# Nanobody variants against a bacterial PD-(D/E)XK nuclease family protein

The nanobody covered a surface of strands and adjoining loops on its target, a bacterial PD-(D/E)XK nuclease family protein. Structures and outcomes were computed rather than measured, so every statement about binding is a prediction from a modeled interface.

Target sequence: MDAVFADGDDWIVVDWKTGRVPGPGEMPAVSLQLAVYRYAWARVLSARLGRPVELHRVRAAFHYVRAGRTVEPADLPDAEEL

Starting nanobody: QVQLQESGGGLVQAGGSLRLSCAASGTISGIIFMGWYRQAPGKERELVAGIYSNGNTHYADSVKSRFTISRDNAKNTVYLQMNSLKPEDTAVYYCAANRILRGPTTYWGQGTQVTVSS

This is the structural model for those sequences.
């Protein structure tokens, strides 16, 4: 489950997770999913606003509800890397 | 900075009800989630219920149908209505808020004791 929020001139996508927090070895794979959500939301926002929303204006994070933790992975791939 | 103030805990007989409140103050813009966690003596803290800024809710299986989380946006307050209480619900209940703006931060309240006697 994901949602997007305005953050000043930027946006942030949050993906709600009900499972455990992934370990370091698992994080790259789960972060790819978040990168796809970030890209998809940039396209949705561009359509809603009637102008391009650049990908670097869209941050993304996981929220792990059982642990009460939010994780913002570094260095998510851009559109060319997807 | 976010401050969370819990209230509504106490002693109640099994089968009874309590309503917990958690009022948020300070820099509350950017809170994306508020929820309740509980910790009984000798146990790990566990999720009870939470509500997201889009209105979606999540409940632990052990409290479904008995507990209801709700939010009053005008008061920046979340409520936990606890019905059909059992001795197993005895714990310190903590409010938590996740704020995403200016980096992700979790804020915790001080806790409120709920004791359910048989």
């Amino acid at each position: 489950m994901d949602a997007v929020f305005a953050d000043g001139d930027d946006w942030i996508v949050v993906d709600w997770k009900t499972g455990r927090v992934p370990g370091p070895g698992e994080m790259p794979a789960v972060s790819l999913q978040l990168a796809v959500y970030r890209y998809a939301w940039a396209r949705v926002l561009s359509a809603r606003l009637g102008r391009p929303v650049e990908l670097h204006r869209v941050r993304a994070a996981f929220h792990y509800v059982r642990a009460g933790r939010t994780v913002e992975p570094a260095d998510l791939p851009d559109a060319e890397e997807l | 900075q976010v401050q969370l103030q819990e209230s509504g805990g106490g002693l109640v007989q099994a089968g009874g009800s309590l309503r917990l409140s958690c009022a948020a103050s300070g820099t509350i813009s950017g809170i994306i989630f508020m929820g309740w966690y509980r910790q009984a003596p000798g146990k790990e803290r566990e999720l009870v219920a939470g509500i997201y800024s889009n209105g979606n809710t999540h409940y632990a299986d052990s409290v479904k149908s008995r507990f209801t989380i709700s939010r009053d946006n005008a008061k920046n307050t979340v409520y936990l209505q606890m019905n059909s209480l059992k001795p197993e619900d005895t714990a310190v209940y903590y409010c938590a808020a996740n704020r995403i703006l200016r980096g992700p931060t979790t804020y915790w309240g001080q806790g409120t004791q709920v004791t359910v006697s048989s």

The covered surface included the target's hydrophobic Phe5, Ile12, Val14, Trp16 and Val65, alongside His63, Gly68 and Thr70. Numbering is sequential along each chain, and residues are the nanobody's unless assigned to the target. Each variant was made from, and compared with, the parent sequence, meaning the best design up to that point.

## 1. p.Phe33Ile + p.Asn98Thr + p.Leu101Ile

Phe33 in CDR1 rested on target His63 and Val65. In CDR3, Asn98 hydrogen-bonded to target His63, Thr70 and the Gly68 backbone, while Leu101 grazed target Asp7. The variant was predicted to be very harmful. No reliable pose emerged, leaving the loss of the aromatic ring as one possible cause.

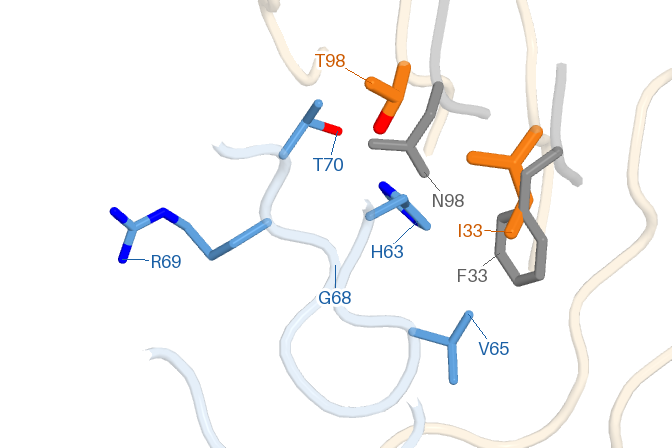
Close-up of p.Asn98Thr + p.Phe33Ile near target His63, Val65 and Thr70, with old side chains gray, new ones orange and target residues blue. Only one of the repeated predictions is pictured each time, with dashes for its possible hydrogen bonds; a bond that most other predictions lack is treated as absent in the text.

## 2. p.Ile32Leu + p.Asn98Arg

Ile32 in CDR1 lay against target Val14, and Asn98 bonded to target His63, Gly68 and Thr70. This pair was predicted to diminish binding sharply. The complex could not be modeled with confidence; a long, charged arginine may have been hard to fit where asparagine had sat.

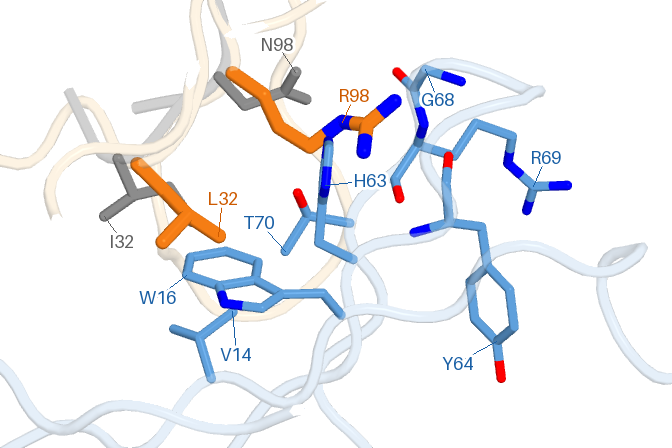
The variant p.Asn98Arg + p.Ile32Leu laid onto the earlier pose, near target Val14, His63 and Thr70.

## 3. p.Asn98Glu + p.Pro104Asn

Both mutations fell in CDR3, where Asn98 and Pro104 shared contact with target Thr70. Together they were predicted to be harmful. Asn104 still touched that threonine and Glu98 still bonded to it, but the bonds to target His63 and Gly68 disappeared. Glutamate, unlike asparagine, cannot normally donate a side-chain hydrogen bond, and its charge may have been unwelcome.

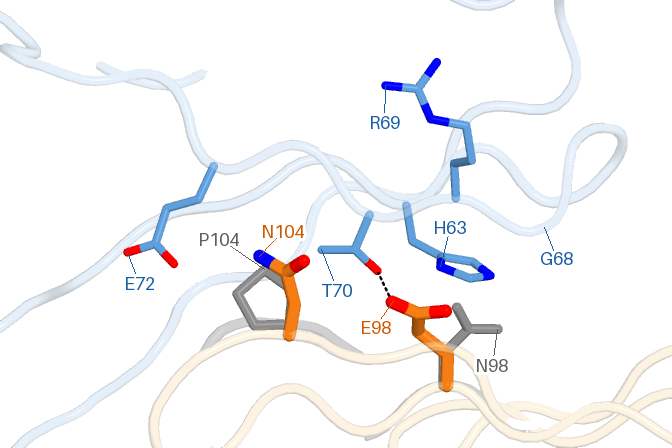
Close-up of p.Asn98Glu + p.Pro104Asn beside target His63, Gly68 and Thr70.

## 4. p.Gly30Pro + p.Asn98Thr

Gly30 in CDR1 had no stable contact, whereas Asn98 bonded to target His63, Gly68 and Thr70. The variant was predicted to boost binding and became the parent sequence. Pro30 only brushed target Ala6 and Asp7, and Thr98 only brushed target His63 and Thr70, so the contacts did not explain the gain. The result did suggest that the asparagine's bonds were dispensable, and that Thr98 alone had not caused the loss in variant 1.

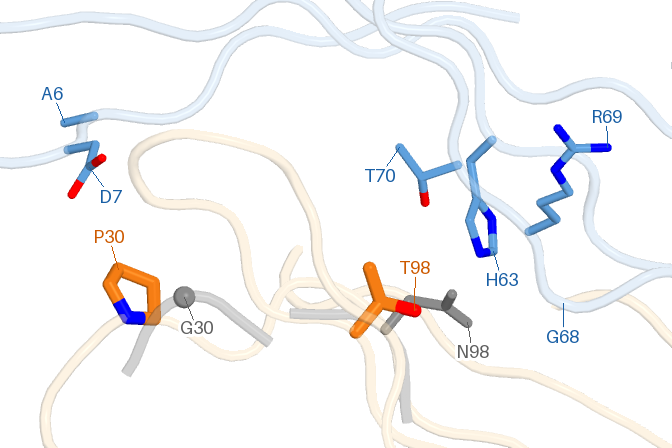
Close-up of p.Asn98Thr + p.Gly30Pro with target Ala6, Asp7, His63 and Thr70.

## 5. p.Phe33Leu + p.Gly103Asp

Phe33 covered target His63 and Val65, and Gly103 in CDR3 lay at the fringe of target Arg59 and Glu72. Binding was predicted to diminish greatly. No dependable pose was found. Leucine may have been a poor substitute for a flat ring, or aspartate may have strained the loop.

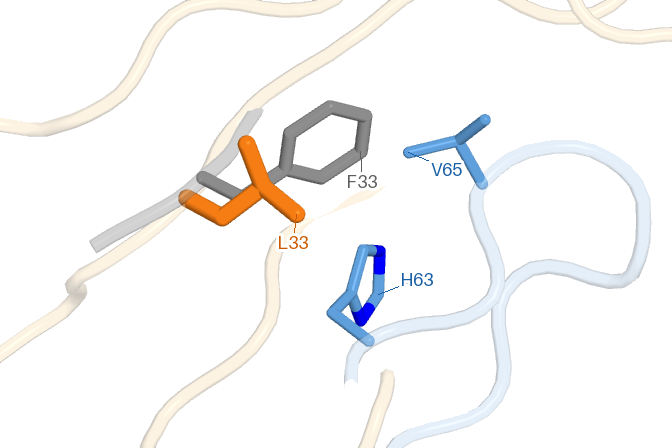
Close-up of p.Phe33Leu at target His63 and Val65.

## 6. p.Phe33Trp + p.Tyr52Val

Phe33 contacted target His63 and Val65, while Tyr52 in CDR2 both lay against and hydrogen-bonded to target Trp16 and His63. The exchange was predicted to be harmful. Trp33 kept the phenylalanine's contacts and added target Trp16, but Val52 touched only Trp16. The larger ring apparently did not make up for the lost tyrosine.

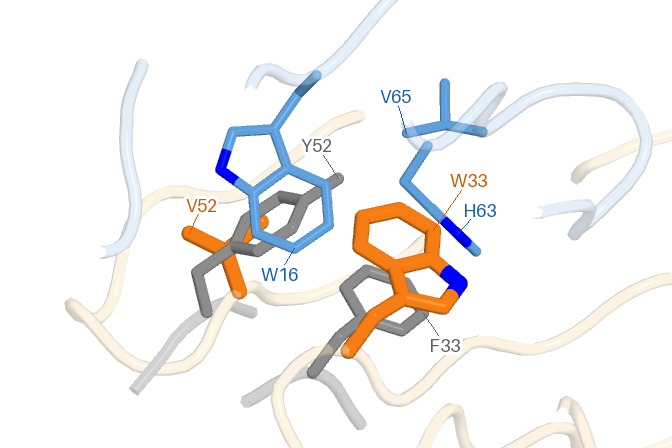
Close-up of p.Phe33Trp + p.Tyr52Val against target Trp16, His63 and Val65.

## 7. p.Phe33Asn + p.Arg102Trp

Phe33 sat on target His63 and Val65, and Arg102 in CDR3 made glancing contact with target Arg59. These mutations were predicted to be severely harmful. Again the pose was unresolved. A small amide would cover the target valine poorly, although the bulky Trp102 could also have contributed.

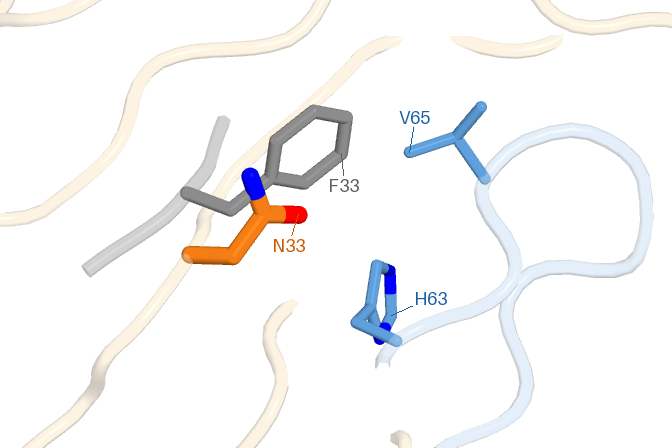
Close-up of p.Phe33Asn near target His63 and Val65.

## 8. p.Tyr52Leu + p.Ser53Ala

In CDR2, Tyr52 bridged target Trp16 and His63, and Ser53 skimmed target Phe5. The variant was predicted to diminish binding. Ala53 settled against target Phe5, but Leu52 retained only target Trp16, suggesting that hydrophobicity could not replace the tyrosine's reach and hydrogen bonding.

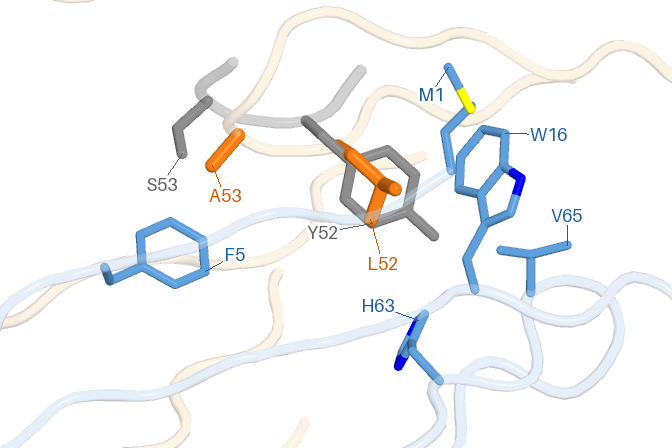
Close-up of p.Tyr52Leu + p.Ser53Ala with target Phe5, Trp16 and His63.

## 9. p.Tyr52Asn + p.Arg102Glu

Tyr52 bonded to target Trp16 and His63, while Arg102 was only marginally in contact with target Arg59. Their replacement was predicted to be harmful. Glu102 formed no lasting contact despite the nearby positive charge. Asn52 touched target Trp16 but, though polar, was probably too short to bond to target His63.

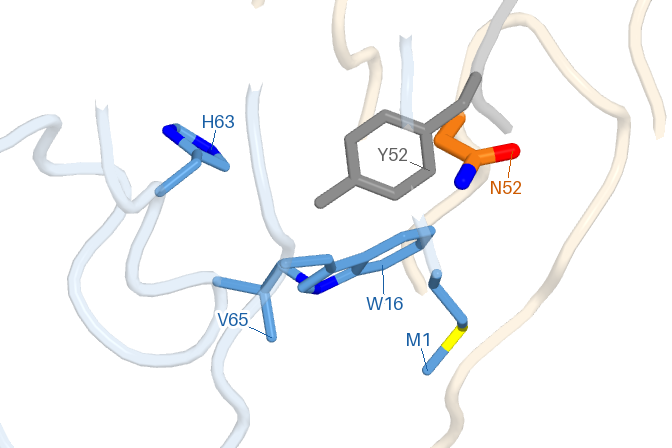
Close-up of p.Tyr52Asn near target Trp16, His63 and Val65.

## 10. p.Pro30His + p.Tyr52Phe

Pro30 grazed target Ala6 and Asp7, and Tyr52 engaged target Trp16 and His63. Binding was predicted to diminish. His30 gained a hydrogen bond to target Asp7, and Phe52 preserved the ring contacts but lost the tyrosine's hydrogen bonds. This pointed to a role for the hydroxyl, though His30 could have shared the blame.

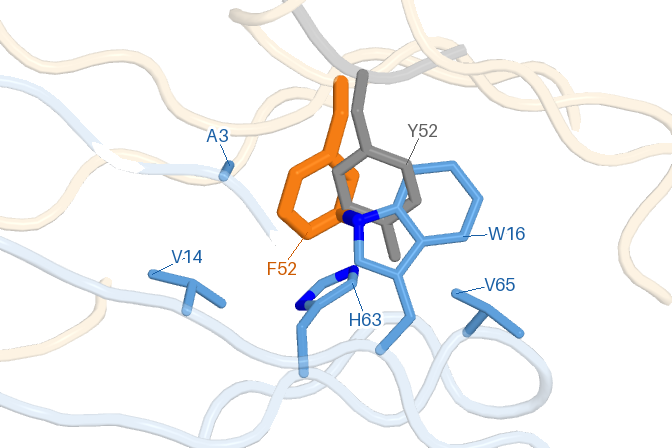
Close-up of p.Tyr52Phe beside target Trp16, His63 and Val65.

## 11. p.Tyr52Lys + p.Ile100Val

Tyr52 spanned target Trp16 and His63, and Ile100 in CDR3 leaned on target Ile12. The combination was predicted to be harmful. Val100 maintained its predecessor's contact, whereas Lys52 reached only target Trp16. The flexible, charged lysine was therefore the likelier cause.

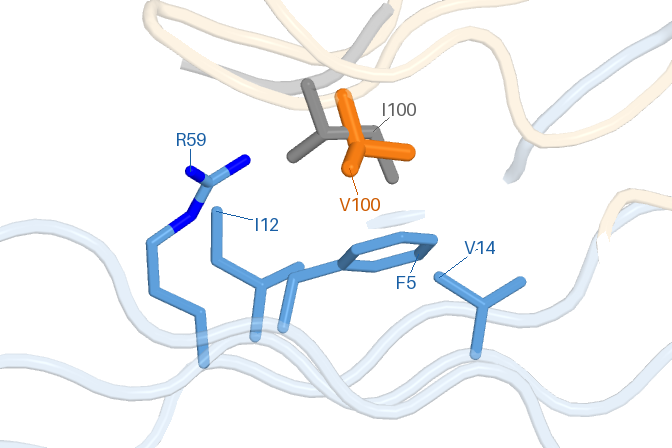
Close-up of p.Ile100Val among target Phe5, Ile12, Val14 and Arg59.

## 12. p.Tyr52Asn + p.Thr106Lys

Tyr52 held target Trp16 and His63, and Thr106 in CDR3 hydrogen-bonded to the target Gly68 backbone. This variant was predicted to diminish binding markedly. Lys106 kept that bond, but Asn52 lost target His63, the pose shifted, and framework Tyr37 no longer lay against target Gly68. The loss exceeded that of variant 9, which also carried Asn52, so the lysine may have added to it.

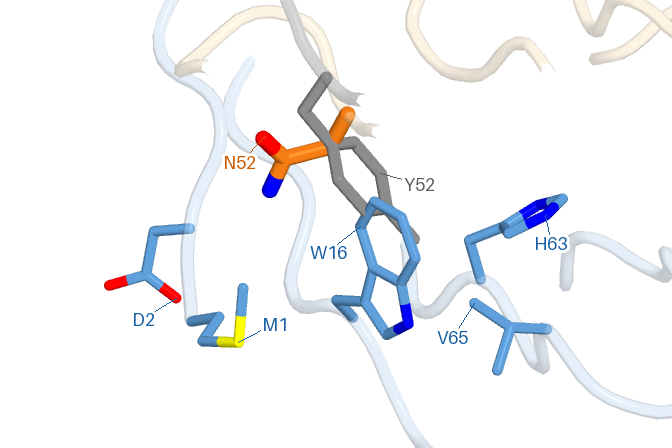
Close-up of p.Tyr52Asn with target Met1, Trp16, His63 and Val65.

## 13. p.Ser53Gly + p.Asn54Asp + p.Ile100Leu

Ser53 lightly touched target Phe5, its CDR2 neighbor Asn54 skirted target Ala3 and Trp16, and Ile100 met target Ile12. The set was predicted to be harmful. Leu100 extended to target Phe5 and Asp7, but Gly53 and Asp54 made no stable contact. Phe33 and Tyr52 both lost target His63, which probably outweighed the leucine's added packing.

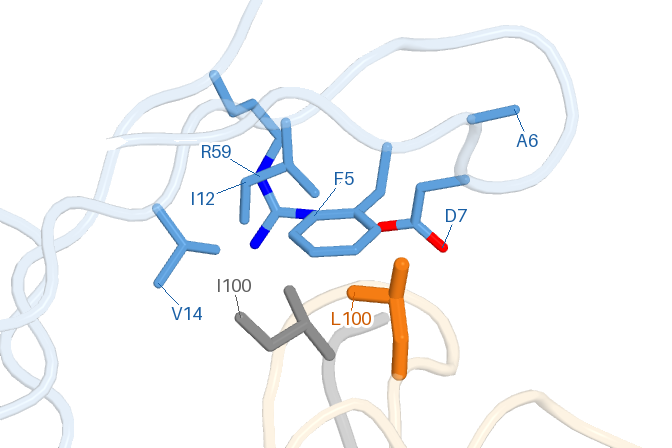
Close-up of p.Ile100Leu near target Phe5, Asp7 and Ile12.

## 14. p.Asn56Asp + p.Ile100Val + p.Pro104Ile

Asn56 in CDR2 rested on target Trp16, Ile100 on target Ile12, and Pro104 on target Thr70 and Glu72. The mutations were predicted to be helpful, and all were carried into the new parent sequence.

Asp56 only grazed target Met1 and Trp16, while Val100 contacted target Asp7 and Ile12. Ile104 packed against target Ile12, Val14 and Thr70, and its backbone hydrogen-bonded to that threonine, as proline's nitrogen could not. The backbones of Arg102 and Gly103 gained bonds to target Asp7, and that of Arg102 also to target Arg59, although Thr106 lost its bond. A better-seated CDR3 was a plausible explanation, but no single mutation could be credited.

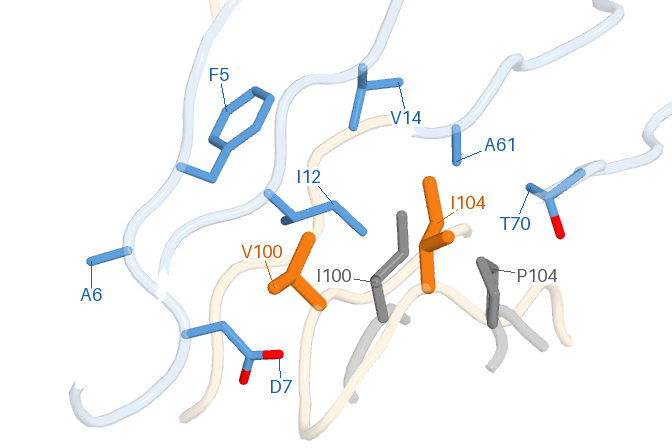
Close-up of p.Pro104Ile + p.Ile100Val against target Asp7, Ile12, Val14 and Thr70.

## 15. p.Phe33Gly + p.His58Asn

Phe33 covered target His63 and Val65, and His58 in CDR2 lay against target Thr18 and Val65. The pair was predicted to be highly harmful. Gly33 made no lasting contact, Asn58 hardly reached the histidine's partners, and Tyr52 disengaged from target His63. Removing both rings probably left the area around target Val65 poorly filled.

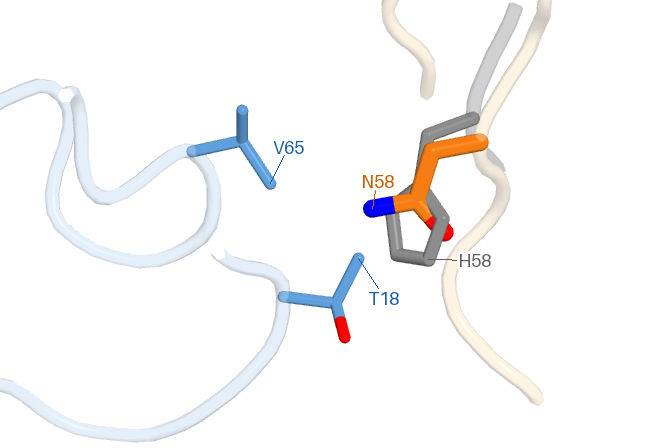
Close-up of p.His58Asn beside target Thr18 and Val65.

## 16. p.Pro30Gly + p.Ile32Leu

In this parent sequence, Pro30 had no stable contact and Ile32 sat on target Phe5 and Val14. The variant was predicted to boost binding and was adopted as the parent sequence. The restored Gly30 brushed target Phe5, while Leu32 kept the isoleucine's contacts and added target Trp16 and His63. Leucine branches farther from the backbone and may have filled this largely hydrophobic patch better, perhaps aided by glycine's flexibility. Its presence here also made Arg98 the likelier problem in variant 2.

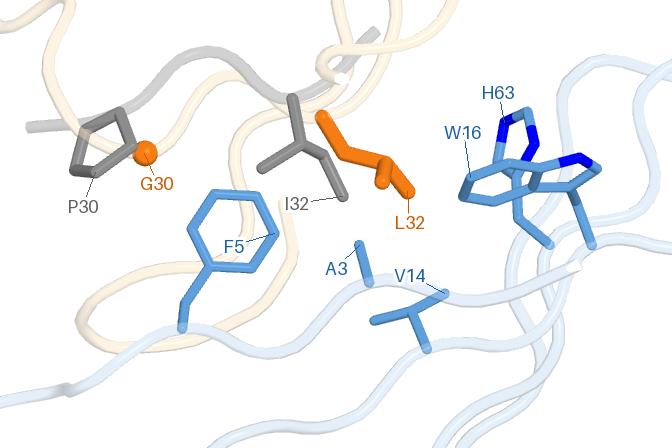
Close-up of p.Ile32Leu + p.Pro30Gly with target Phe5, Val14, Trp16 and His63.

## 17. p.Phe33Tyr + p.Leu101Tyr

Phe33 contacted target His63 and Val65, and Leu101 now rested on target Asp7. The tyrosines were predicted to diminish binding steeply. Tyr33 exchanged target His63 for Trp16, Tyr101 scarcely touched target Asp7, and Leu32 lost target Val14 and His63. Even an added hydroxyl at position 33 may have disturbed the CDR1 packing, though its effect was not isolated.

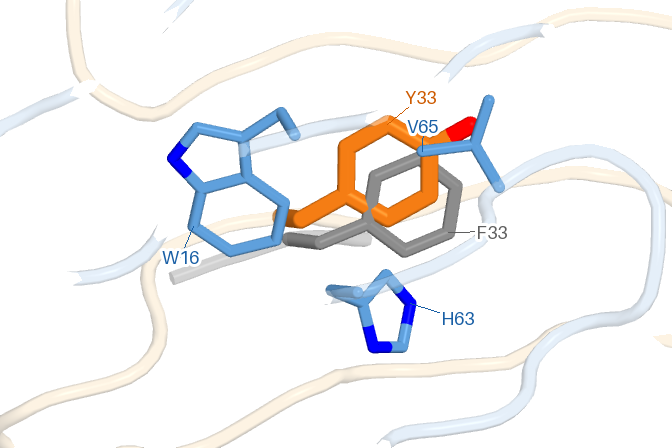
Close-up of p.Phe33Tyr at target Trp16, His63 and Val65.

## 18. p.Tyr52Phe + p.Ser53Thr

Tyr52 lay against target Trp16, His63 and Val65 and bonded to the histidine, while Ser53 skimmed target Ala3 and Phe5. These conservative changes were predicted to be very harmful. The pose shifted: Phe52 traded target His63 for Met1, Thr53 had no stable contact, and Leu32 lost target Phe5, Val14 and His63. The tyrosine hydroxyl may have helped fix the nanobody's orientation.

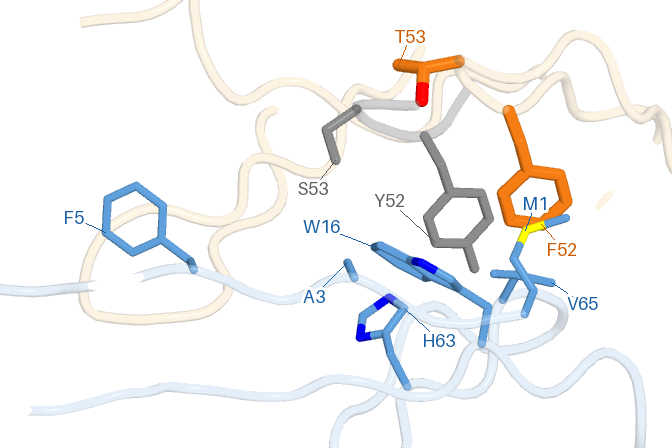
Close-up of p.Tyr52Phe + p.Ser53Thr near target Met1, Phe5, Trp16 and His63.

## 19. p.Gly30Ile + p.Tyr52His + p.Ile104Met

Gly30 grazed target Phe5, Tyr52 engaged target Trp16, His63 and Val65, and Ile104 now lay on target Thr70 and Glu72. Binding was predicted to diminish greatly. Ile30 packed against target Phe5, and Met104 against target Val14, Ala61 and Thr70. However, His52 touched and bonded to target Trp16 alone, and the Arg102 backbone lost its bond to target Asp7. The added hydrophobic contacts apparently could not offset these losses.

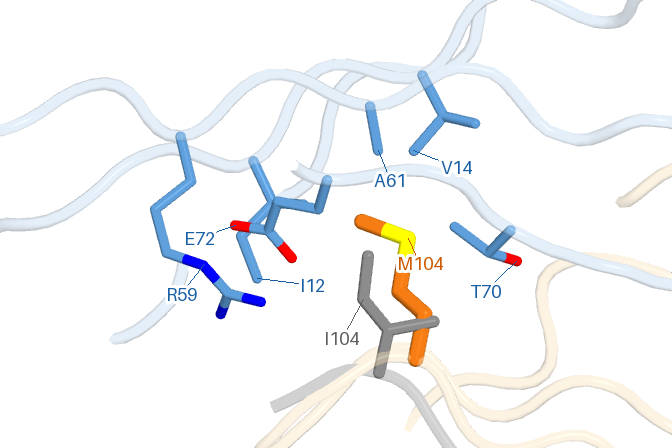
Close-up of p.Ile104Met among target Val14, Ala61, Thr70 and Glu72.

## The resulting design and the target's preferences

Variant 16 was the best overall, with a confidently modeled interface and far better predicted binding than the start. It differed from the starting nanobody by p.Ile32Leu + p.Asn56Asp + p.Asn98Thr + p.Ile100Val + p.Pro104Ile.

Final nanobody: QVQLQESGGGLVQAGGSLRLSCAASGTISGILFMGWYRQAPGKERELVAGIYSNGDTHYADSVKSRFTISRDNAKNTVYLQMNSLKPEDTAVYYCAATRVLRGITTYWGQGTQVTVSS

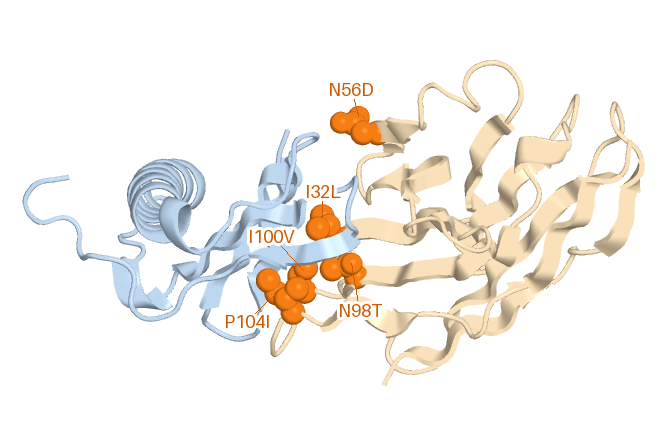
The final complex, with the target pale blue, the nanobody pale orange and side chains that differ from the start as orange spheres.

The predictions favored an aromatic core over target Trp16, His63 and Val65: phenylalanine at position 33, and tyrosine at 52 with its hydrogen bond to the histidine. Every variant replacing either fared worse, although each also carried other mutations. His58 and framework Leu47 added cover on target Val65, and Tyr37 bonded to the target backbone at Val65 and Gly68.

Around this core, the predictions favored aliphatic side chains: leucine at 32 across target Phe5, Val14, Trp16 and His63, valine at 100 on target Phe5 and Ile12, and isoleucine at 104 on target Thr70 and Glu72. Small, neutral threonine suited position 98, and Asp56 was accommodated beside target Met1 and Trp16. These preferences came from combined mutations, so their individual weights remained uncertain. The predictions argued against charged residues at 98, substitutions at 33 or 52, and peripheral contacts gained at the cost of the hold on target His63.